Researcher: The target is a conserved Burkholderiaceae protein or domain of the DIM6/NTAB family, typically associated with flavoprotein oxygenases.

Target sequence: MDAIELEEARELVHNLMMPSSEVKRNYHNAMAALAGAVSVVTTMDDGRATGFAATAVCSVTDEPPTLLVCVNHAASVYAAFSRAEKLCVNTLSSDQVQVAKLFGGKTPQAERFAAGRWSTLSTGSPVLVEAAVAFDCSVKNRVSVGTHDVILCNVEYVSRLNNPTGLVYFGRSYHGVG

Starting minibinder: MTPLEQKALADPGVRQLMARINELRQEAYDGYIALENGSDGGPVTAEEYAPYDAIYDEADRTEEELIVLVYEVLNR

Modelled complex:
Amino acid sequence: MDAIELEEARELVHNLMMPSSEVKRNYHNAMAALAGAVSVVTTMDDGRATGFAATAVCSVTDEPPTLLVCVNHAASVYAAFSRAEKLCVNTLSSDQVQVAKLFGGKTPQAERFAAGRWSTLSTGSPVLVEAAVAFDCSVKNRVSVGTHDVILCNVEYVSRLNNPTGLVYFGRSYHGVG
Amino acid sequence: MTPLEQKALADPGVRQLMARINELRQEAYDGYIALENGSDGGPVTAEEYAPYDAIYDEADRTEEELIVLVYEVLNR
Repeated sequence: MDAIELEEARELVHNLMMPSSEVKRNYHNAMAALAGAVSVVTTMDDGRATGFAATAVCSVTDEPPTLLVCVNHAASVYAAFSRAEKLCVNTLSSDQVQVAKLFGGKTPQAERFAAGRWSTLSTGSPVLVEAAVAFDCSVKNRVSVGTHDVILCNVEYVSRLNNPTGLVYFGRSYHGVG
Repeated sequence: MTPLEQKALADPGVRQLMARINELRQEAYDGYIALENGSDGGPVTAEEYAPYDAIYDEADRTEEELIVLVYEVLNR
């Protein structure tokens, strides 16, 4: 058996230690570098305003106007959003970091909605008045994927500020843009 | 599997370090997931991640030990 060099041993160890679980862990860590616009997704559930912070929001198509939102099965709000027929996606302005933190944390729902000013548009879902954009939606369908639901939403009404700023989550922190 | 890979895996010390690295990496990952599942989409801070980052760093140091051991085993 021929002698090997240290770099050959390193390469061999790399190949031996390349299981599918390492891909999952690397994927998780890499997602911090996928910059995402911050939204607060809201609904009415049994007469109670309910909402959570999200970066997993994506335009799907303009015909008809459709977006998606992902919700973690482990989220405190999951039961409400699993039942929801209507929701609003409130895309945050750069000065709304406190709103993002309240809706993304463990704060009771009533305390979350005490921050900011809230109205309604067409669906009855809570709409954040000073949000950069609000997409007021009806739920089209849901797809369960691993630990999350993908909620496909038909957009019924859009409200937008003039000259909006944005809030981005990147590197596990919040950044204002615009 | 190559003959060199088979020779390395025949060593029980190599298998023990591989198992330890996998255990450490799984522990760190489970910690990250638990922190993130405990919030409704908001930030998990660098300070909250730090204990699990430390476990992942230990796994990386253990992998360097494994590289040295494999080098020694394959040059016997």

Modeller: All structures and binding effects here are computed, not measured.

Researcher: I only have budget for variants that improve binding. Does Y71→K qualify?

Modeller: It doesn't; predicted binding is flat. Y71, in the binder's third helix, rests against target E5 and L6. Lysine keeps both contacts, perhaps through its long hydrocarbon stem, and binder I67 also reaches L6. The starting design remains the running best.

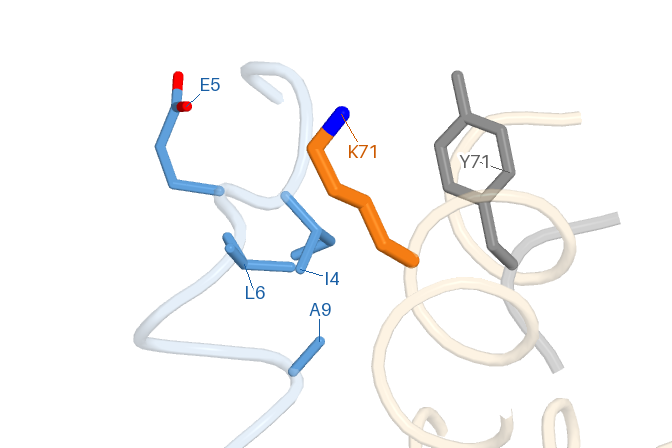
Y71→K beside target I4, E5, L6 and A9, with the old side chain gray, the new one orange and target residues blue. Only one of the repeated predictions is pictured each time, with dashes for its possible hydrogen bonds; the text counts only contacts that most of the models share.

Researcher: Rate K7→E as positive, negative or null for affinity.

Modeller: Null, by the prediction. Lysine and glutamate alike only graze target M1 from the binder's first helix, which probably explains why reversing the charge matters so little. K7 stays.

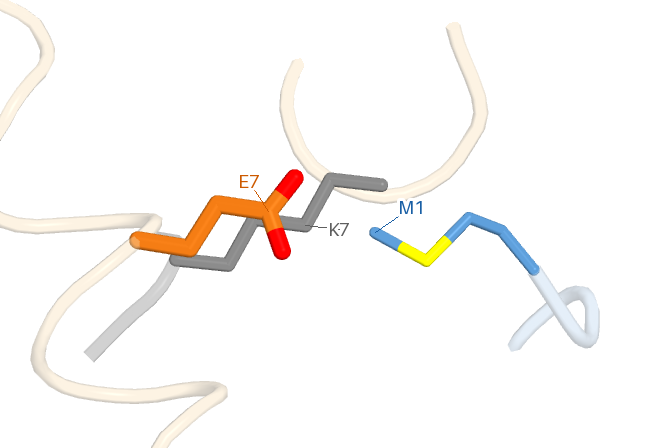
K7→E with target M1.

Researcher: Is the I33→R variant a weaker or stronger partner for the target?

Modeller: Stronger, the model suggests. I33, in the second helix, only brushes target H28, whereas the longer arginine reaches T147 in a target loop. A close approach between the positive charges of binder R25 and target R25 also disappears. Either effect could help. This variant becomes the running best.

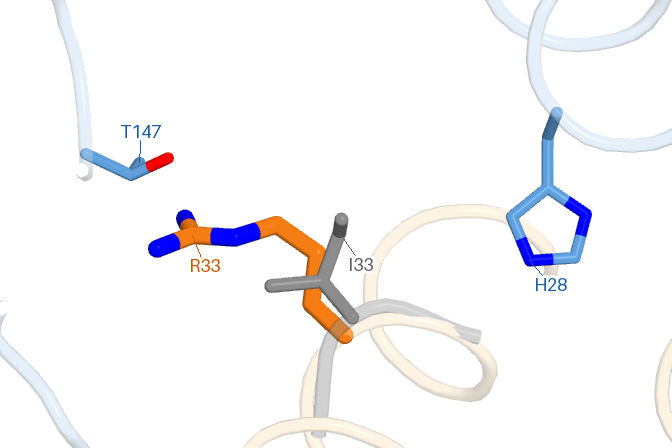
I33→R with target H28 and T147.

Researcher: G42→D: keep or toss, binding-wise?

Modeller: Toss; predicted binding worsens. G42, in the loop between the binder's second and third helices, makes a backbone hydrogen bond with target G104. Aspartate trades that for a hydrogen bond to target T55. Nearby, binder N37 loses target N72 and A74, and binder D40 loses its backbone bond with target A53. Adding a side chain seems to unsettle this stretch, and new contacts along the helices don't compensate.

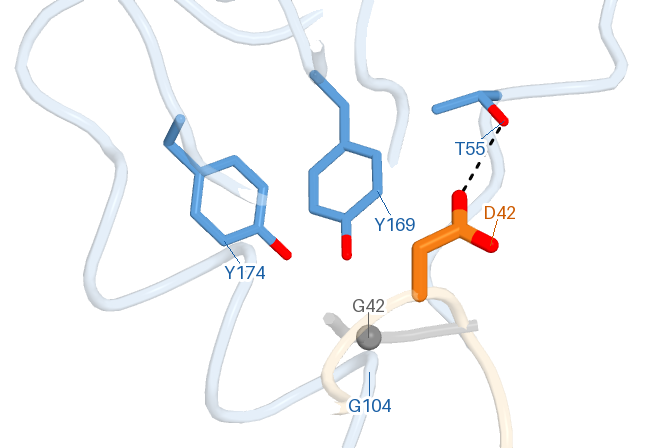
G42→D with target T55, G104, Y169 and Y174.

Researcher: What happens to affinity when E36→A is introduced?

Modeller: Predicted affinity falls. E36, in the second helix, hydrogen-bonds to target H28. Alanine has no polar group for that job and merely skims target N72. The lost bond is the likely cost, even though binder D53 gains a salt bridge with target R172.

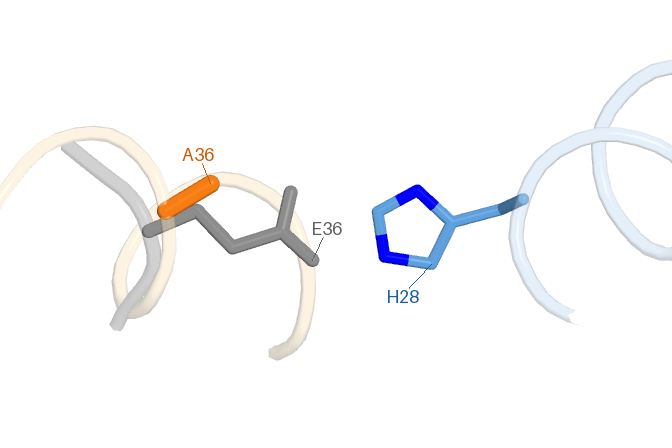
E36→A with target H28.

Researcher: Real talk, is E63→D bad news for binding?

Modeller: Yes, binding suffers in the model. E63, in the third helix, lies against target V13, despite the like charge of target E22 nearby. Aspartate is one carbon shorter and only just reaches V13 and M17. Binder R25 also loses the salt bridge it makes with target E22 in the running best. Glutamate's extra length probably helps cover the hydrophobic V13.

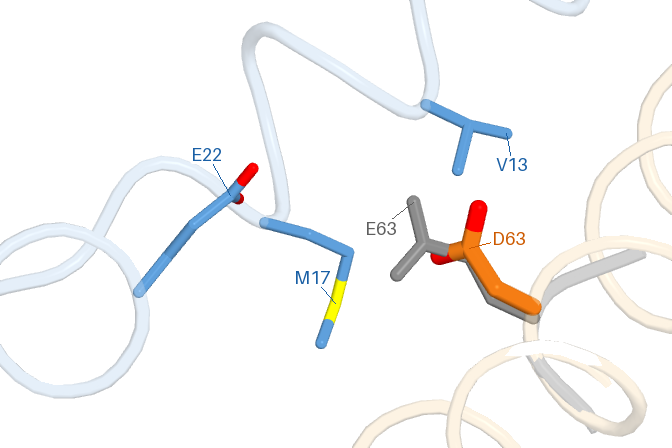
E63→D with target V13, M17 and E22.

Researcher: Does R33→S earn a place in my budget by improving binding?

Modeller: It doesn't; computed binding goes down. Serine gives up arginine's contact with target T147 and finds no lasting replacement, although binder E36 settles against target H28. That fits the idea that this position needs reach.

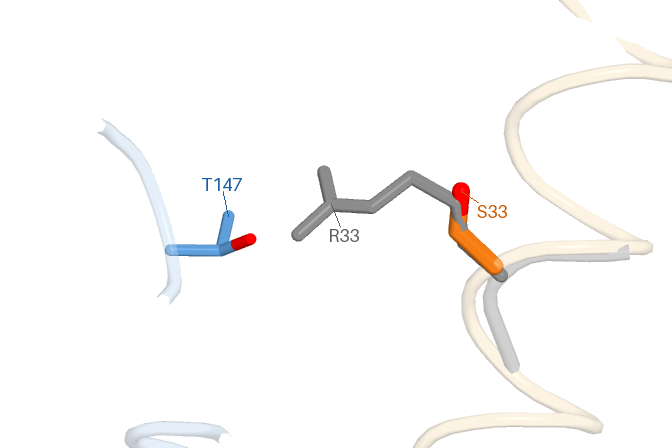
R33→S with target T147.

Researcher: How does Y71→L rate for affinity: positive, negative or null?

Modeller: Negative, as modelled. Leucine retains tyrosine's contacts with target E5 and L6 and adds I4 and A9. Elsewhere, binder E36 leans on target H28 and binder D53 pairs with target R172. These gains don't explain the drop, and since lysine was tolerated, neither does simply losing the ring. Touching more residues need not make a better design.

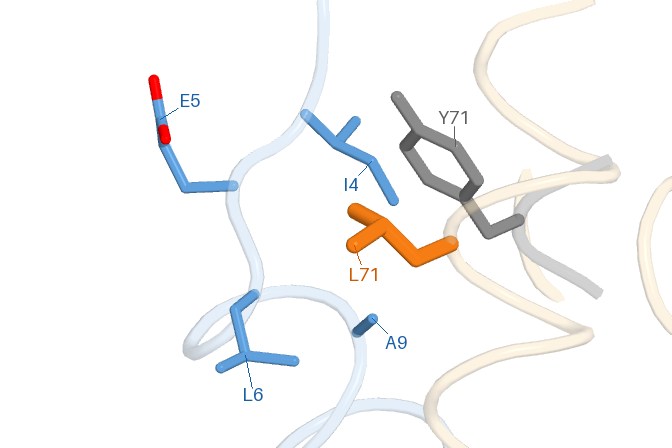
Y71→L with target I4, E5, L6 and A9.

Researcher: Does L9→I make a weaker or stronger partner?

Modeller: Neither, according to the prediction. Both side chains sit against target L16 from the first helix, and binder L66 picks up target M17. This hydrophobic contact seems to accept either branching pattern. L9 stays.

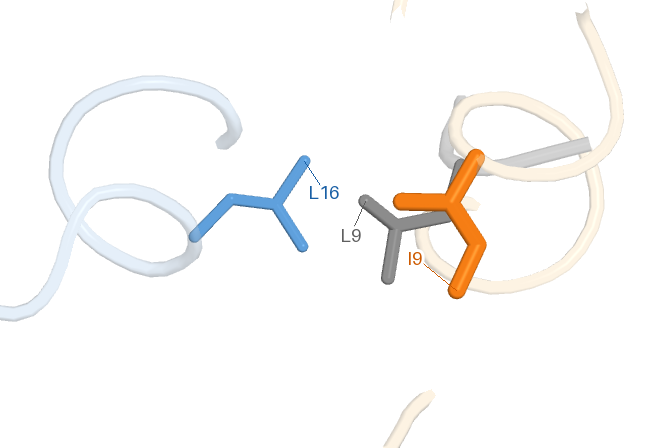
L9→I with target L16.

Researcher: Keep or toss Y71→F?

Modeller: Either; predicted binding is about the same. Phenylalanine meets target E5 and L6 just as tyrosine does, so the hydroxyl appears dispensable. The running best retains Y71.

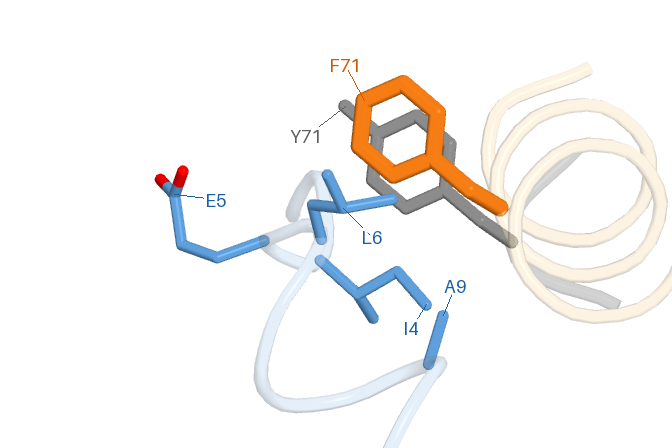
Y71→F with target I4, E5, L6 and A9.

Researcher: What does A8→H do to affinity?

Modeller: Affinity is expected to fall. A8, in the first helix, lightly touches target L12 and L16. Histidine makes fuller contact with L12, but the end of the binder's third helix changes partners: Y71 leaves target L6 for M1, L74 loses target I4, and N75 loses target A3. Binder L66 and V70 gain some contact, yet the bulkier ring may be displacing the target's N-terminal segment.

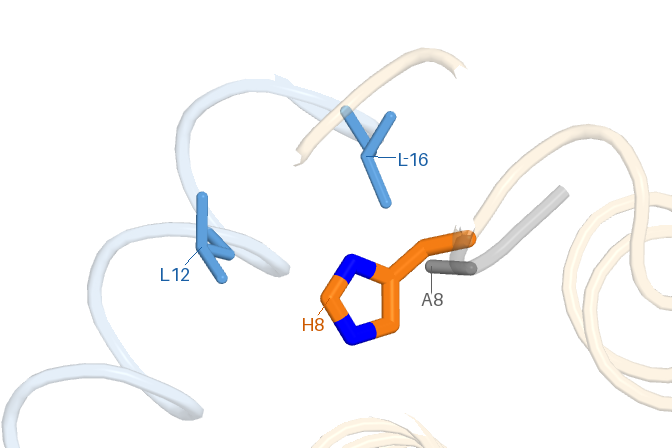
A8→H with target L12 and L16.

Researcher: Honestly, is Y49→A bad news for binding?

Modeller: Yes, predicted binding suffers. In the running best, Y49 extends from the third helix to lie against target H28 and R172, and it hydrogen-bonds to R172. Alanine loses all of this. A large ring with a polar tip seems well suited to bridging those residues.

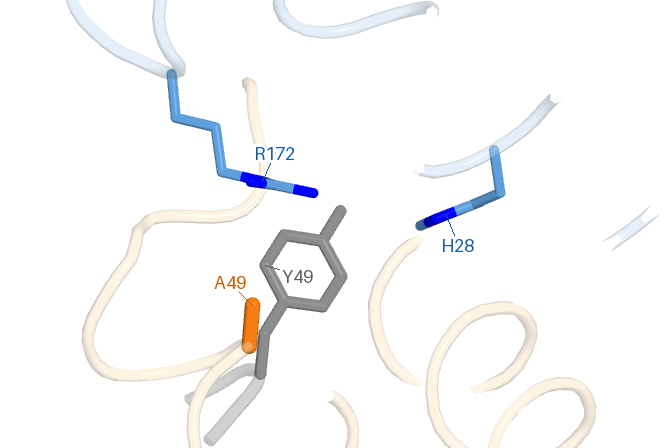
Y49→A with target H28 and R172.

Researcher: My budget still covers only improvements. Does R33→F qualify?

Modeller: It doesn't; predicted binding goes down sharply. Phenylalanine loses target T147 and holds no steady contact. The salt bridges from binder R25 to target E22 and from binder D60 to target R25 also vanish, despite gains elsewhere. With isoleucine and serine also behind arginine, the position seems to favor a long, flexible, charged side chain over mere bulk.

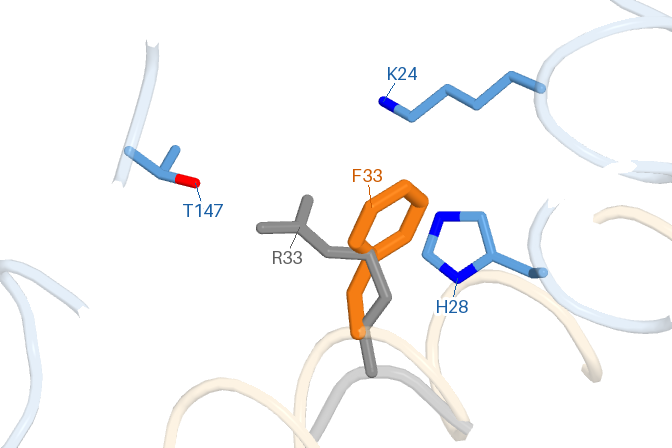
R33→F with target K24, H28 and T147.

Researcher: Rate Y56→M for affinity: positive, negative or null?

Modeller: Negative, the model says. Methionine, like tyrosine, lies against target R25 from the third helix, but its surroundings shift. Binder Y29 gains contact with that arginine, while binder R25 comes close to its like charge and loses the bridge to target E22. Target H28 loses its hydrogen bond with binder E36 and its packing with binder Y49. The flat ring may hold target R25 in a position that suits these neighbors.

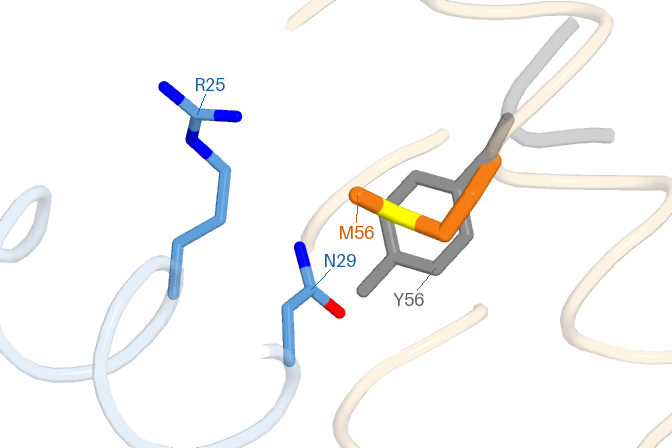
Y56→M with target R25 and N29.

Researcher: Is the L4→M variant a weaker or stronger partner?

Modeller: Apparently neither, in the prediction. L4, early in the first helix, skims target I4 and L12. Methionine meets I4 more fully, while the bridge from binder R25 to target E22 drops out. The effects may cancel, or both may be small. L4 stays.

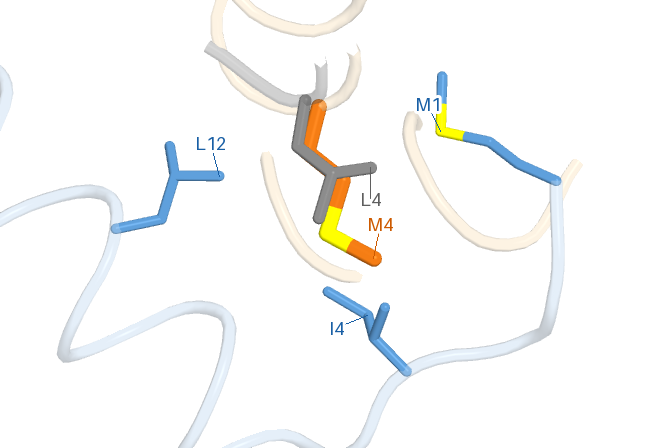
L4→M with target M1, I4 and L12.

Researcher: P43→L: keep or toss?

Modeller: Keep; predicted binding improves. P43, in the binder's loop, rests on Y169 and Y174 in the target's strands. Leucine holds both and extends to target T55. Binder V44 gains a backbone hydrogen bond to Y169, and binder D40 reaches target V77. The backbone bonds from binder D40 to target A53 and from binder G42 to target G104 are lost. Leucine probably fills this aromatic patch better, and removing proline may let the loop resettle. This is the new running best.

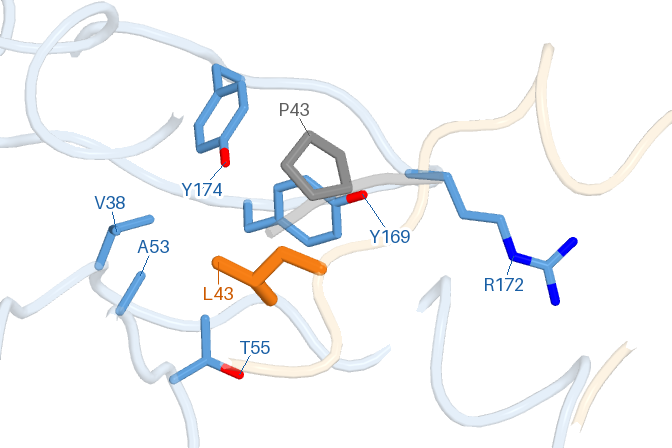
P43→L with target V38, A53, T55, Y169, R172 and Y174.

Researcher: What happens to affinity with V68→I?

Modeller: Predicted affinity holds steady. Neither residue makes lasting contact with the target from this spot in the third helix, so the added carbon has little to offer. Binder R25 loses some packing against target E22, at no evident cost. V68 stays.

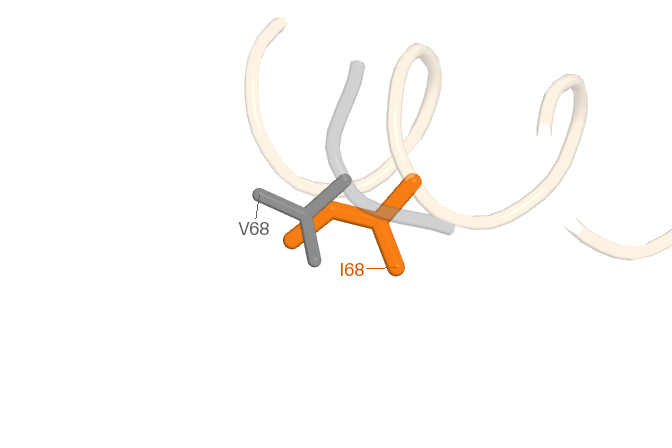
V68→I, with no target residue close enough to be drawn.

Researcher: Which design is best overall?

Modeller: The one carrying I33→R + P43→L. It is predicted to bind far better than the start, and its interface is modelled with confidence.

Final sequence: MTPLEQKALADPGVRQLMARINELRQEAYDGYRALENGSDGGLVTAEEYAPYDAIYDEADRTEEELIVLVYEVLNR

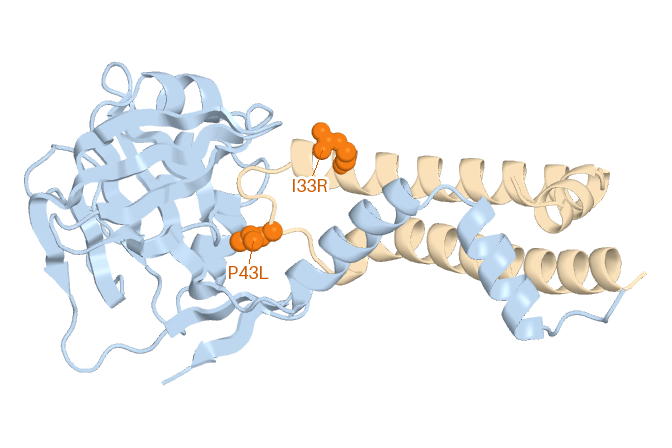
The final complex, with the target pale blue, the binder pale orange and the side chains that differ from the start as orange spheres.

Researcher: What does this target want from a binder?

Modeller: The predictions favor hydrophobic cover for the target's N-terminal region, from I4 to M17. Binder L9, M18, I21, L66, I67, V70 and L74 supply it, helped by the stem of E63 and by tyrosine, phenylalanine or lysine at 71.

Around target R25, H28 and R172, they favor tyrosines at binder 49 and 56 and a hydrogen-bonding glutamate at 36. Arginine is the best residue tried at 33, though its T147 contact is not a steady feature of the final model. Binder R25, D60 and E64 form salt bridges with target E22, R25 and R10, respectively, but those positions are untested.

In the binder's loop, the predictions favor glycine at 42 and leucine at 43, against target T55, Y169 and Y174. D40, also untested, anchors the loop through target S76, G104, G105 and R112.

They argue against trimming binder positions 33, 36, 49 or 63, and against histidine at 8, phenylalanine at 33, aspartate at 42, methionine at 56 or leucine at 71. The changes tried at 4, 7, 9 and 68 make little predicted difference.